# Mutations in a minibinder against a bacterial MaoC-like domain-containing protein

Target, a bacterial MaoC-like domain-containing protein: MTSGRTFTEADIVNFAGLCGDYDPLYVDAEFAKQTVFGERIAPPMLVFTAGFGLWTRDGDLLRAKSPGAATEAGHLNDGSLFLAPVKIGDTIRCLFKVAEFRVSKSKPDRGVLTFAFQMLNQRDEVVQEGQTLMMRGAKT

Starting design, a 77-residue minibinder: PTAAERYRRLYERYRRRLERRYAEVEASGGPDADRLGIRLLLQIHALEQLYMFVMNNFADNPDVIPGFDLRFVEQLN

In silico complex, binder last:
């Protein structure tokens, strides 16, 4: 379990500038009141990105002890299920674990490491869950 | 068509599919309609954010665009 990250209006403005998405659901409190969410929400991809930061930083020991850590060659792919909204003022923390390591059939000196994650709010509700895949060296 | 045009077409197709699914869930009025509707709306927003990020930052880099798989947003049924 990682430490928490509280979402602020500043996080939304910075993310909006990064991707160019200023949807009124994120930035217009009066508009957001009229939606099914009832208030502004954090953009779902901002939540993913913040959660990724939490488990990559706070999970350094798990990453260092995972297969092929000394030979990490890069990040390959990600996927996430979006299960509940995150609102301004909510705090997110992550659970993560090594789910799988598969050695490449064609290149047996390397493999793909899968980390599984869940992101939870301060009420212990799962707001996202998914996986991330990394290229790692393998002992033959 | 260019990689950017193919990406836009994929985005529009996936977005329309999610929007149709949202309309079906809303019309069904089933016991899970509110929960499924919220999750579908979150998926549509995530898809839009990924698309806008790619197009605003990498539209001129066709080799990079396929690396941003729009299927990142997994669907709930």
């Amino acid at each position: 379990m990682t430490s928490g990250r509280t979402f602020t209006e500043a996080d939304i403005v910075n993310f909006a500038g990064l991707c160019g998405d200023y949807d009124p659901l994120y930035v217009d409190a009066e508009f957001a009141k009229q939606t099914v969410f009832g208030e502004r929400i954090a953009p779902p991809m901002l939540v993913f990105t913040a959660g990724f930061g939490l488990w990559t930083r706070d999970g350094d020991l798990l990453r260092a002890k995972s297969p092929g850590a000394a030979t990490e060659a890069g990040h390959l792919n990600d996927g996430s299920l979006f299960l509940a909204p995150v609102k301004i003022g909510d705090t997110i923390r992550c659970l993560f674990k090594v789910a799988e390591f598969r050695v490449s059939k064609s290149k047996p000196d390397r493999g793909v490491l899968t980390f599984a994650f869940q992101m939870l709010n301060q009420r212990d509700e799962v707001v996202q869950e998914g996986q991330t895949l990394m290229m790692r060296g393998a002992k033959t | 068509p260019t990689a950017a045009e193919r990406y836009r077409r994929l985005y529009e197709r996936y977005r329309r599919r999610l929007e149709r699914r949202y309309a079906e869930v809303e019309a069904s009025g089933g016991p899970d309609a509110d929960r499924l509707g919220i999750r579908l709306l979150l998926q549509i927003h995530a898809l839009e954010q990924l698309y806008m990020f790619v197009m605003n930052n990498f539209a001129d880099n066709p080799d990079v665009i396929p690396g941003f798989d729009l299927r990142f947003v997994e669907q709930l049924n």

The binder's second helix lay across a largely hydrophobic target surface formed by L18, C19, L25, Y26, V36, F37, P44 and M45, beside the acidic D21 and D23. Its C-terminal loop ran along the target strand from D78 to F82. All structures and binding outcomes here were computed; none was measured in the laboratory. Mutated positions belong to the binder, and each mutant was made from, and compared with, the best design so far.

## 1. Position 41

The mutation L to I at position 41 altered a helix residue resting on target F37. It was predicted to be neutral and was not kept. I41 still met F37, so either branching pattern seemed acceptable.

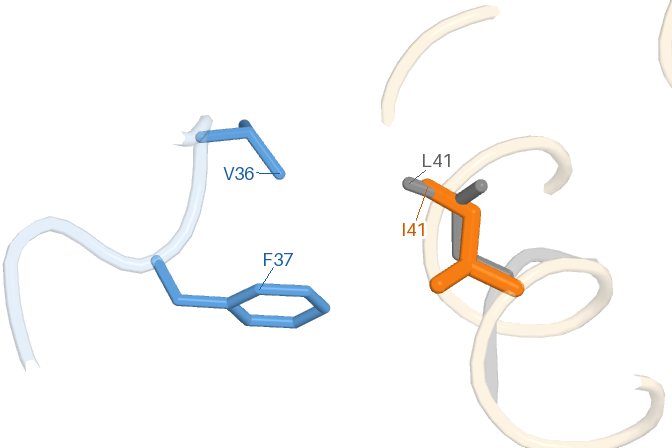
L to I at position 41 near target V36 and F37, with the old side chain gray, the new one orange and target residues blue. In every panel, a dashed line is a polar contact in that particular model; the text goes by what most predictions agree on, which may be fewer bonds.

## 2. Position 42

L to M at position 42 replaced a helix side chain nestled among target F37, P44, F82, A84 and P85. Predicted affinity fell, and L42 stayed. M42 reached target I41 but left P44, and binder R39 lost its hydrogen bond to the target L83 backbone. The flexible, unbranched methionine probably fitted this hydrophobic pocket less snugly.

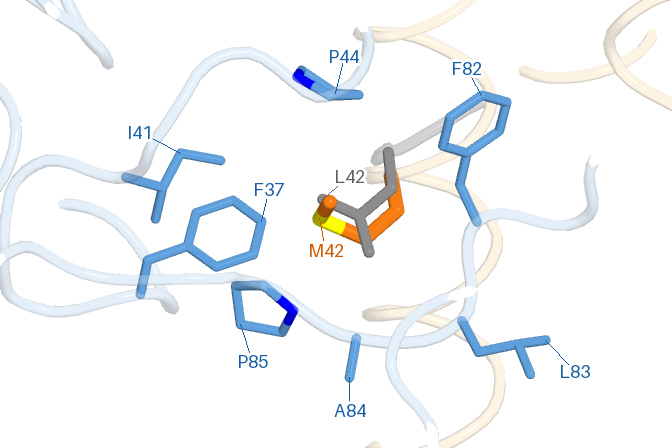
L to M at position 42, with target F37, P44, F82 and neighbors.

## 3. Positions 75 and 76

Two loop mutations came together: Q to E at position 75 and L to F at position 76. Q75 had grazed target L81, while L76 lay against it. Predicted affinity was essentially unchanged, and neither was kept. Both new residues only brushed L81, suggesting that close packing there mattered little.

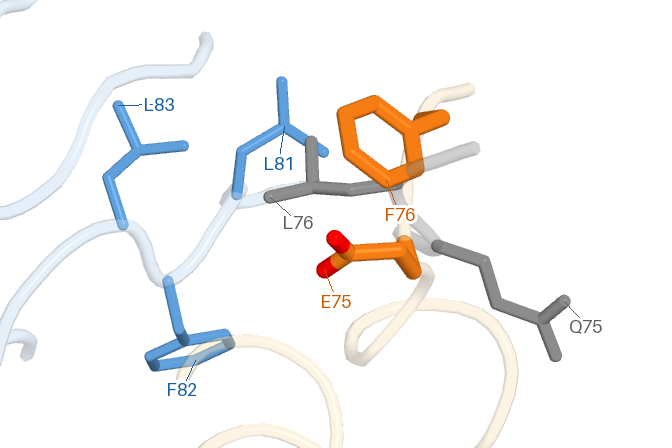
Q to E at position 75 and L to F at position 76, with target L81, F82 and L83.

## 4. Positions 42 and 46

This mutant combined Y in place of L at position 42 with A to Q at position 46. L42 had occupied the pocket between target F37 and F82, and A46 had touched target M45 and F82. The mutant was far less likely to bind, by the model, and was dropped. It could not be placed reliably on the target. Both substitutions brought bulk and polarity to a hydrophobic surface, but their effects could not be separated.

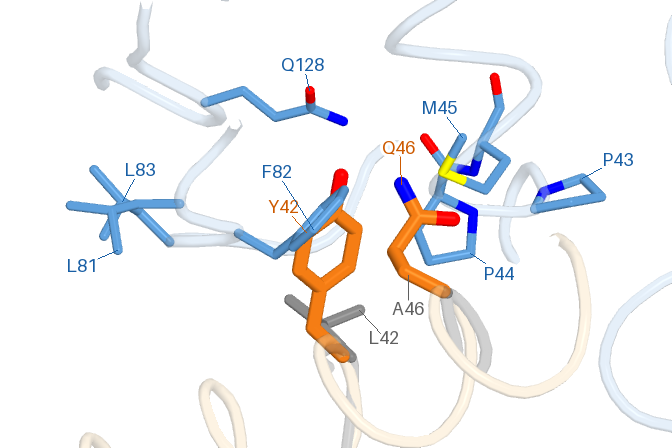
L to Y at position 42 and A to Q at position 46, overlaid on the earlier design's pose, near target P44, M45 and F82.

## 5. Positions 46 and 57

A to V at position 46, against target M45 and F82, was paired with N to H at position 57, where asparagine had hydrogen-bonded to the target L18 backbone. The result was a poorer predicted binder and was discarded. Its binding geometry was uncertain. Crowding by valine, loss of the hydrogen bond, or both might have been responsible.

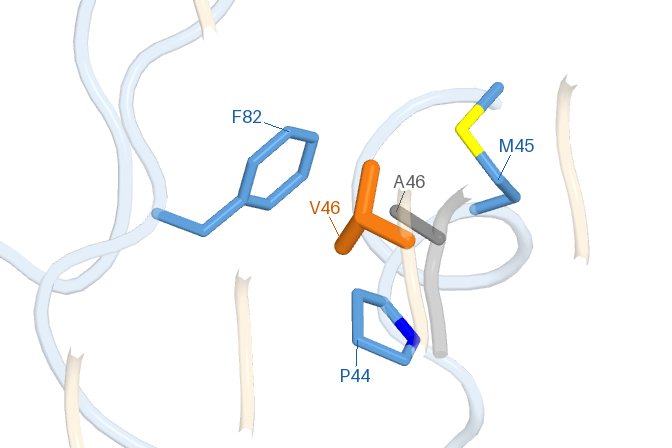
A to V at position 46, with target P44, M45 and F82.

## 6. Position 46

A to E at position 46 was made alone, replacing the methyl group that touched target M45 and F82. Predicted affinity dropped sharply, and A46 was retained. No dependable arrangement of the complex emerged. A tight, nonpolar space probably could not accommodate a larger, charged side chain, consistent with the results for mutants carrying Q or V here.

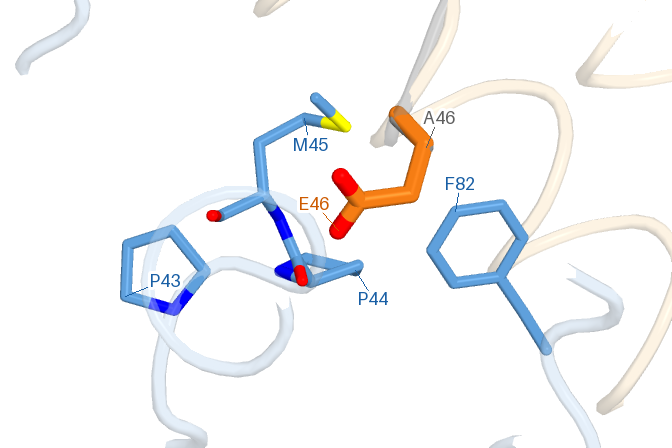
A to E at position 46, overlaid on the earlier design's pose, with target P43, P44, M45 and F82.

## 7. Position 76

L to N at position 76 put a polar residue where leucine had leaned on target L81. The mutant was about as likely to bind, by the model, and was set aside. N76 also touched L81, so this contact apparently did not require a hydrophobic side chain.

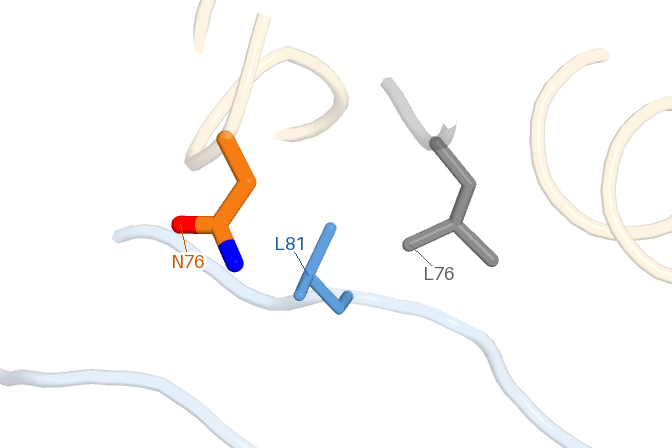
L to N at position 76 beside target L81, with the old binder overlaid on the new pose.

## 8. Position 39

R to E at position 39 reversed the charge of a helix residue that contacted target L83 and hydrogen-bonded to its backbone. The mutation was predicted to be neutral, and R39 stayed. E39 kept the contact without the hydrogen bond, which therefore seemed dispensable.

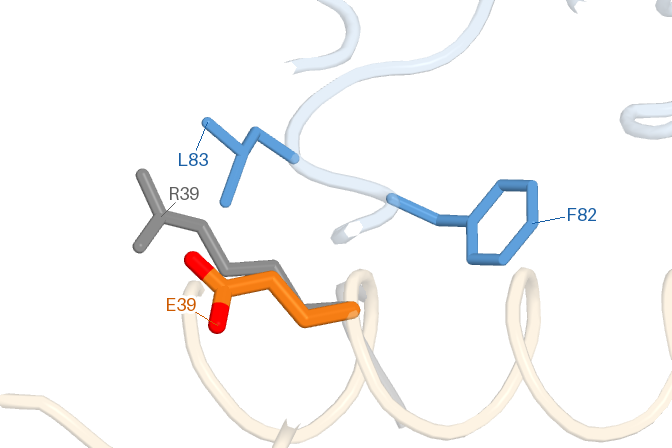
R to E at position 39, with target F82 and L83.

## 9. Position 74

E to L at position 74 changed a loop residue with no persistent target contact. Predicted affinity held level, and the mutation was not adopted. Leucine found no stable partner either. Nearby, binder Q75 picked up target G79 while binder L76 left target L81.

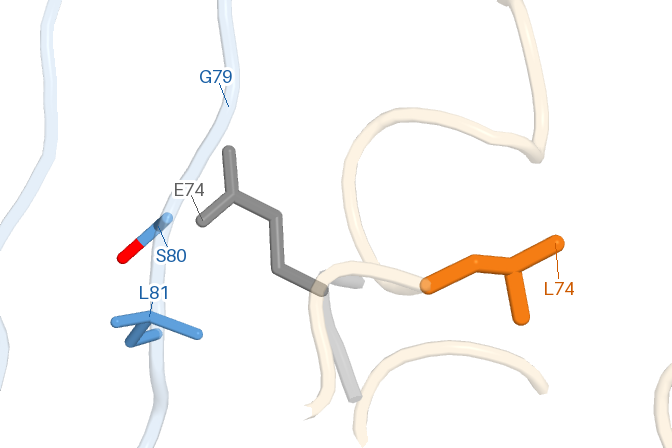
E to L at position 74, with target G79, S80 and L81.

## 10. Positions 48 and 74

E to R at position 48 was combined with E to Q at position 74. E48, on the helix, had sat close to the like-charged target D21 and D23, while E74 had lacked a steady partner. Predicted affinity rose, and this mutant became the best design so far.

R48 formed salt bridges with both aspartates. Q74 settled along target G79, S80 and L81, making a backbone-to-backbone hydrogen bond with S80 and a hydrogen bond to target Q131, while binder L76 lost L81. Turning repulsion into attraction and securing the loop were both plausible benefits, but neither mutation was tested alone.

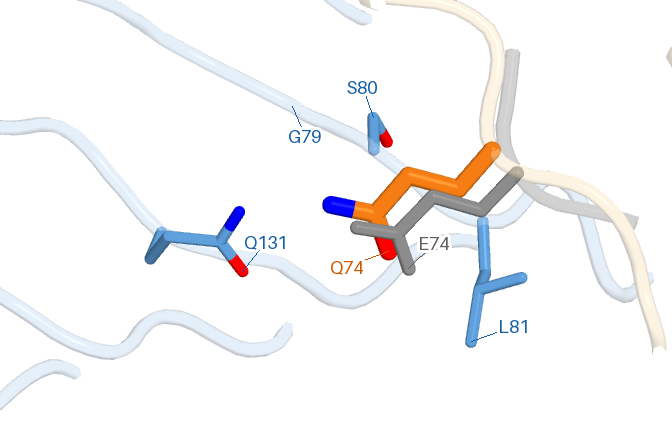
E to Q at position 74, with target G79, S80, L81 and Q131.

## 11. Position 42

L to F at position 42 introduced a ring into the pocket lined by target F37, P44, F82, A84 and P85. This mutant was a much poorer predicted binder and was rejected. F42 kept those contacts and added target I41 and L83. However, binder L41 slid from target F37 to V36, binder A46 lost target M45, and binder Q49 lost target F15. The ring probably unseated the helix; together with the methionine result, this suggested that shape mattered more than added contact.

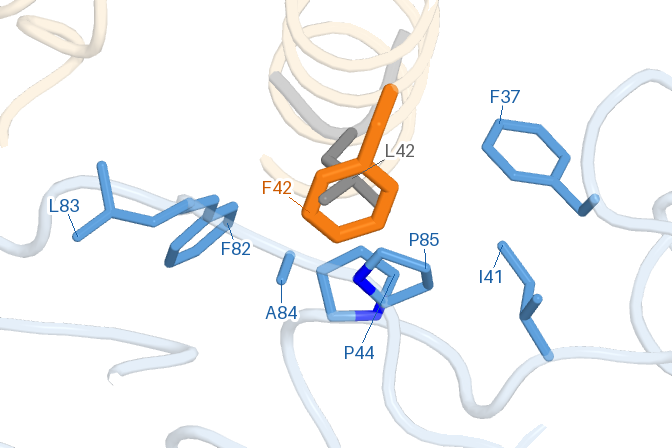
L to F at position 42, with target F37, I41, P44, F82 and neighbors.

## 12. Position 72

F to Y at position 72 added a hydroxyl to a loop residue contacting target M45, F48, D78, G79, S80 and F82. Predicted affinity was similar, and F72 stayed. Y72 kept the backbone hydrogen bond with S80 but otherwise touched only target N77 and D78, and binder Q74 lost its hold on G79 and S80. The contacts did not explain why these losses were tolerated.

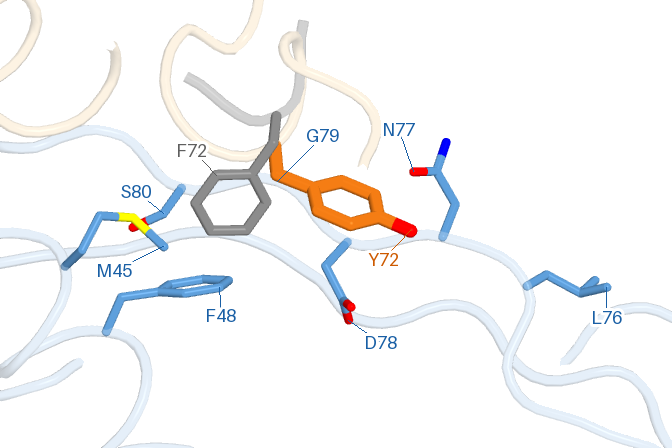
F to Y at position 72, with target M45, F48, N77, D78, S80 and neighbors.

## 13. Position 41

L to E at position 41 placed a charge where leucine had met target F37. This was predicted to be neutral and was not carried forward. E41 still touched F37, though binder R48 packed less closely with target D23. Tolerance of both I and E suggested a partly exposed position.

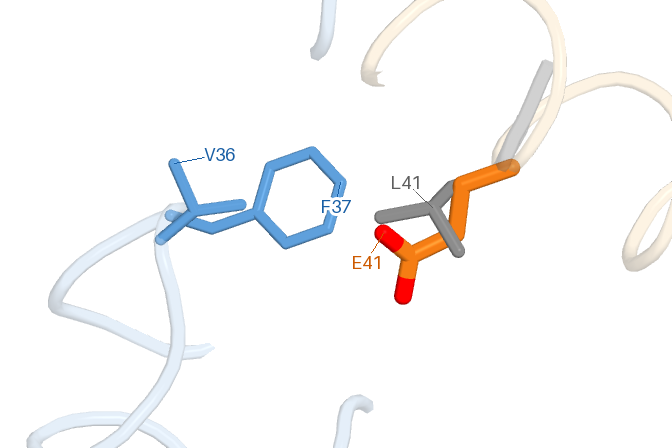
L to E at position 41, with target V36 and F37.

## 14. Position 49

Q to T at position 49 shortened a helix residue that contacted target F15, D21, Y26, P43 and M45, hydrogen-bonding to D21, Y26 and the M45 backbone. Predicted affinity hardly moved, and Q49 stayed. T49 touched target C19, D21 and M45, keeping only the hydrogen bond to D21, and binder R48 lost its salt bridge to that aspartate. A smaller residue may have fitted more easily, offsetting these losses.

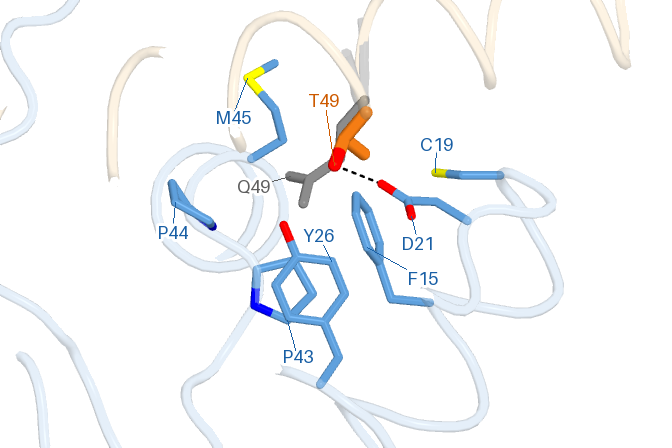
Q to T at position 49, with target C19, D21, Y26, M45 and neighbors.

## 15. Position 49

Q to N at position 49 removed a methylene from the same glutamine, whose amide had bonded to target D21, Y26 and the M45 backbone. The mutation was predicted to be beneficial, giving a new best design so far. N49 preserved those hydrogen bonds and still touched target F15 and M45, while binder A46 gained target P44. Asparagine may have offered the compactness of threonine without sacrificing the polar network.

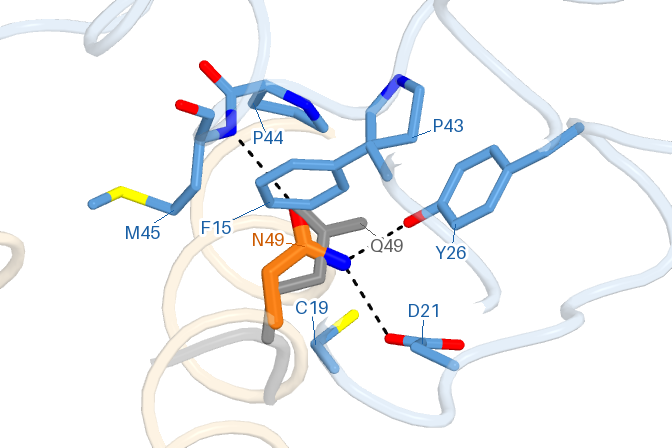
Q to N at position 49, with target F15, D21, Y26, M45 and neighbors.

## 16. Position 75

Q to E at position 75, now alone, charged a residue that only skimmed target G79 and L81. The mutant was an equivalent predicted binder and was not kept. E75 merely brushed L81, probably too loosely for its charge to matter.

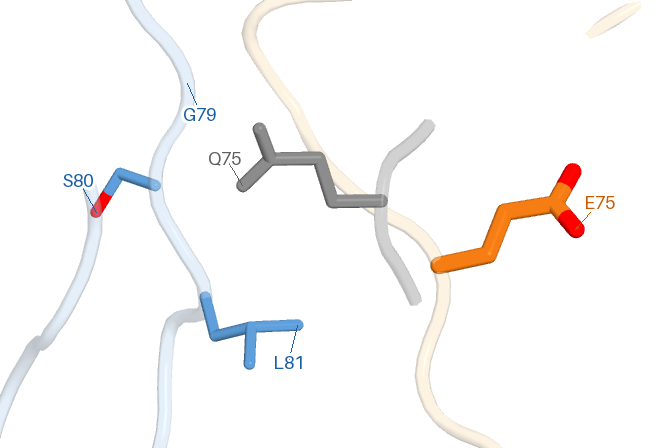
Q to E at position 75, with target G79, S80 and L81.

## 17. Positions 72 and 76

F to Y at position 72 was paired with L to W at position 76. F72 had lain between target M45, F48 and the D78 to F82 strand, and L76 was again touching target L81. Predicted affinity stayed about the same, and neither mutation was adopted. Y72 retained only D78 and the backbone bond to S80, while W76 rested on L81. The loop again appeared tolerant of side-chain changes.

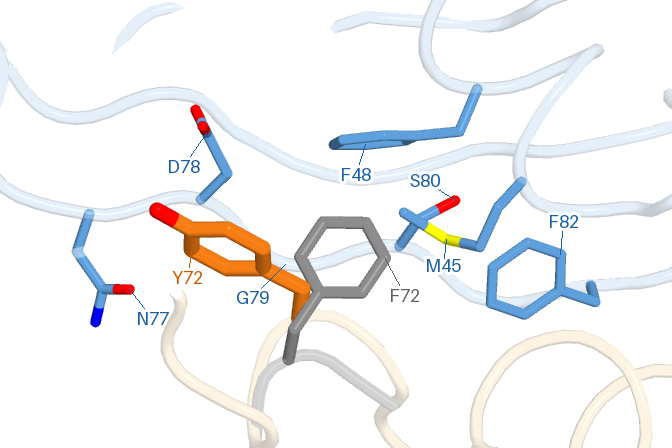
F to Y at position 72, with target M45, F48, D78, S80 and neighbors.

## 18. Position 43

Q to S at position 43 trimmed a helix residue in marginal contact with target F82. The mutant was more likely to bind, by the model, and became the best design so far. S43 itself remained marginal, but binder Q75 now lay against target L81 and hydrogen-bonded to the F82 backbone. The smaller side chain may have left room for the loop to approach the strand.

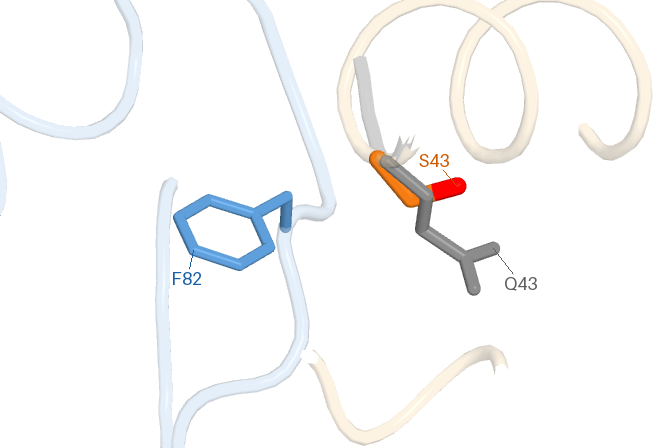
Q to S at position 43, with target F82.

## The final design

The best design overall carried Q to S at position 43, E to R at position 48, Q to N at position 49 and E to Q at position 74. Its predicted affinity was much higher than that of the starting design, and its interface was modelled with confidence.

Final sequence: PTAAERYRRLYERYRRRLERRYAEVEASGGPDADRLGIRLLLSIHALRNLYMFVMNNFADNPDVIPGFDLRFVQQLN

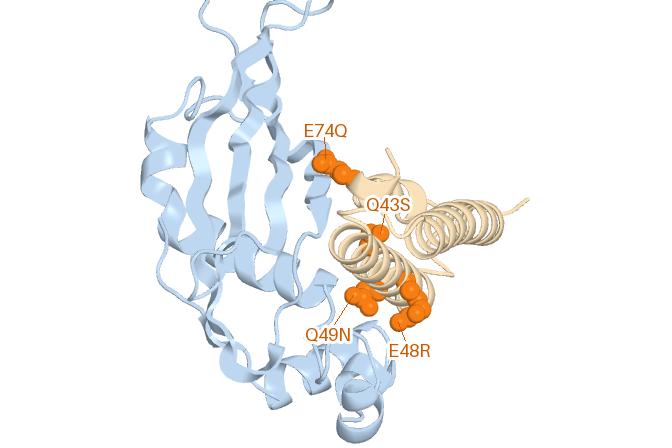
The final complex, with the target pale blue, the binder pale orange and side chains that differ from the start shown as orange spheres.

## What the predictions favored at this site

On the binder helix, the predictions favored leucine at position 42, between target F37, P44 and F82, and alanine at 46, against target M45 and F82. Facing the polar part of the site, they favored a short amide at 49, bonded to target D21, Y26 and the M45 backbone. Arginine at 48, beside target D21 and D23, was favored jointly with glutamine at 74. Binder H45, F53, N56 and N57 also contacted the target, but were never varied alone.

The loop was modelled holding the target strand through backbone bonds from positions 72 and 74 to S80, and through a bond from Q75 to the F82 backbone that appeared with the small serine at 43. Position 72 accepted F or Y, and positions 39, 41, 75 and 76 tolerated the substitutions tried. The predictions argued against methionine or aromatic rings at 42 and against added bulk, especially charged bulk, at 46.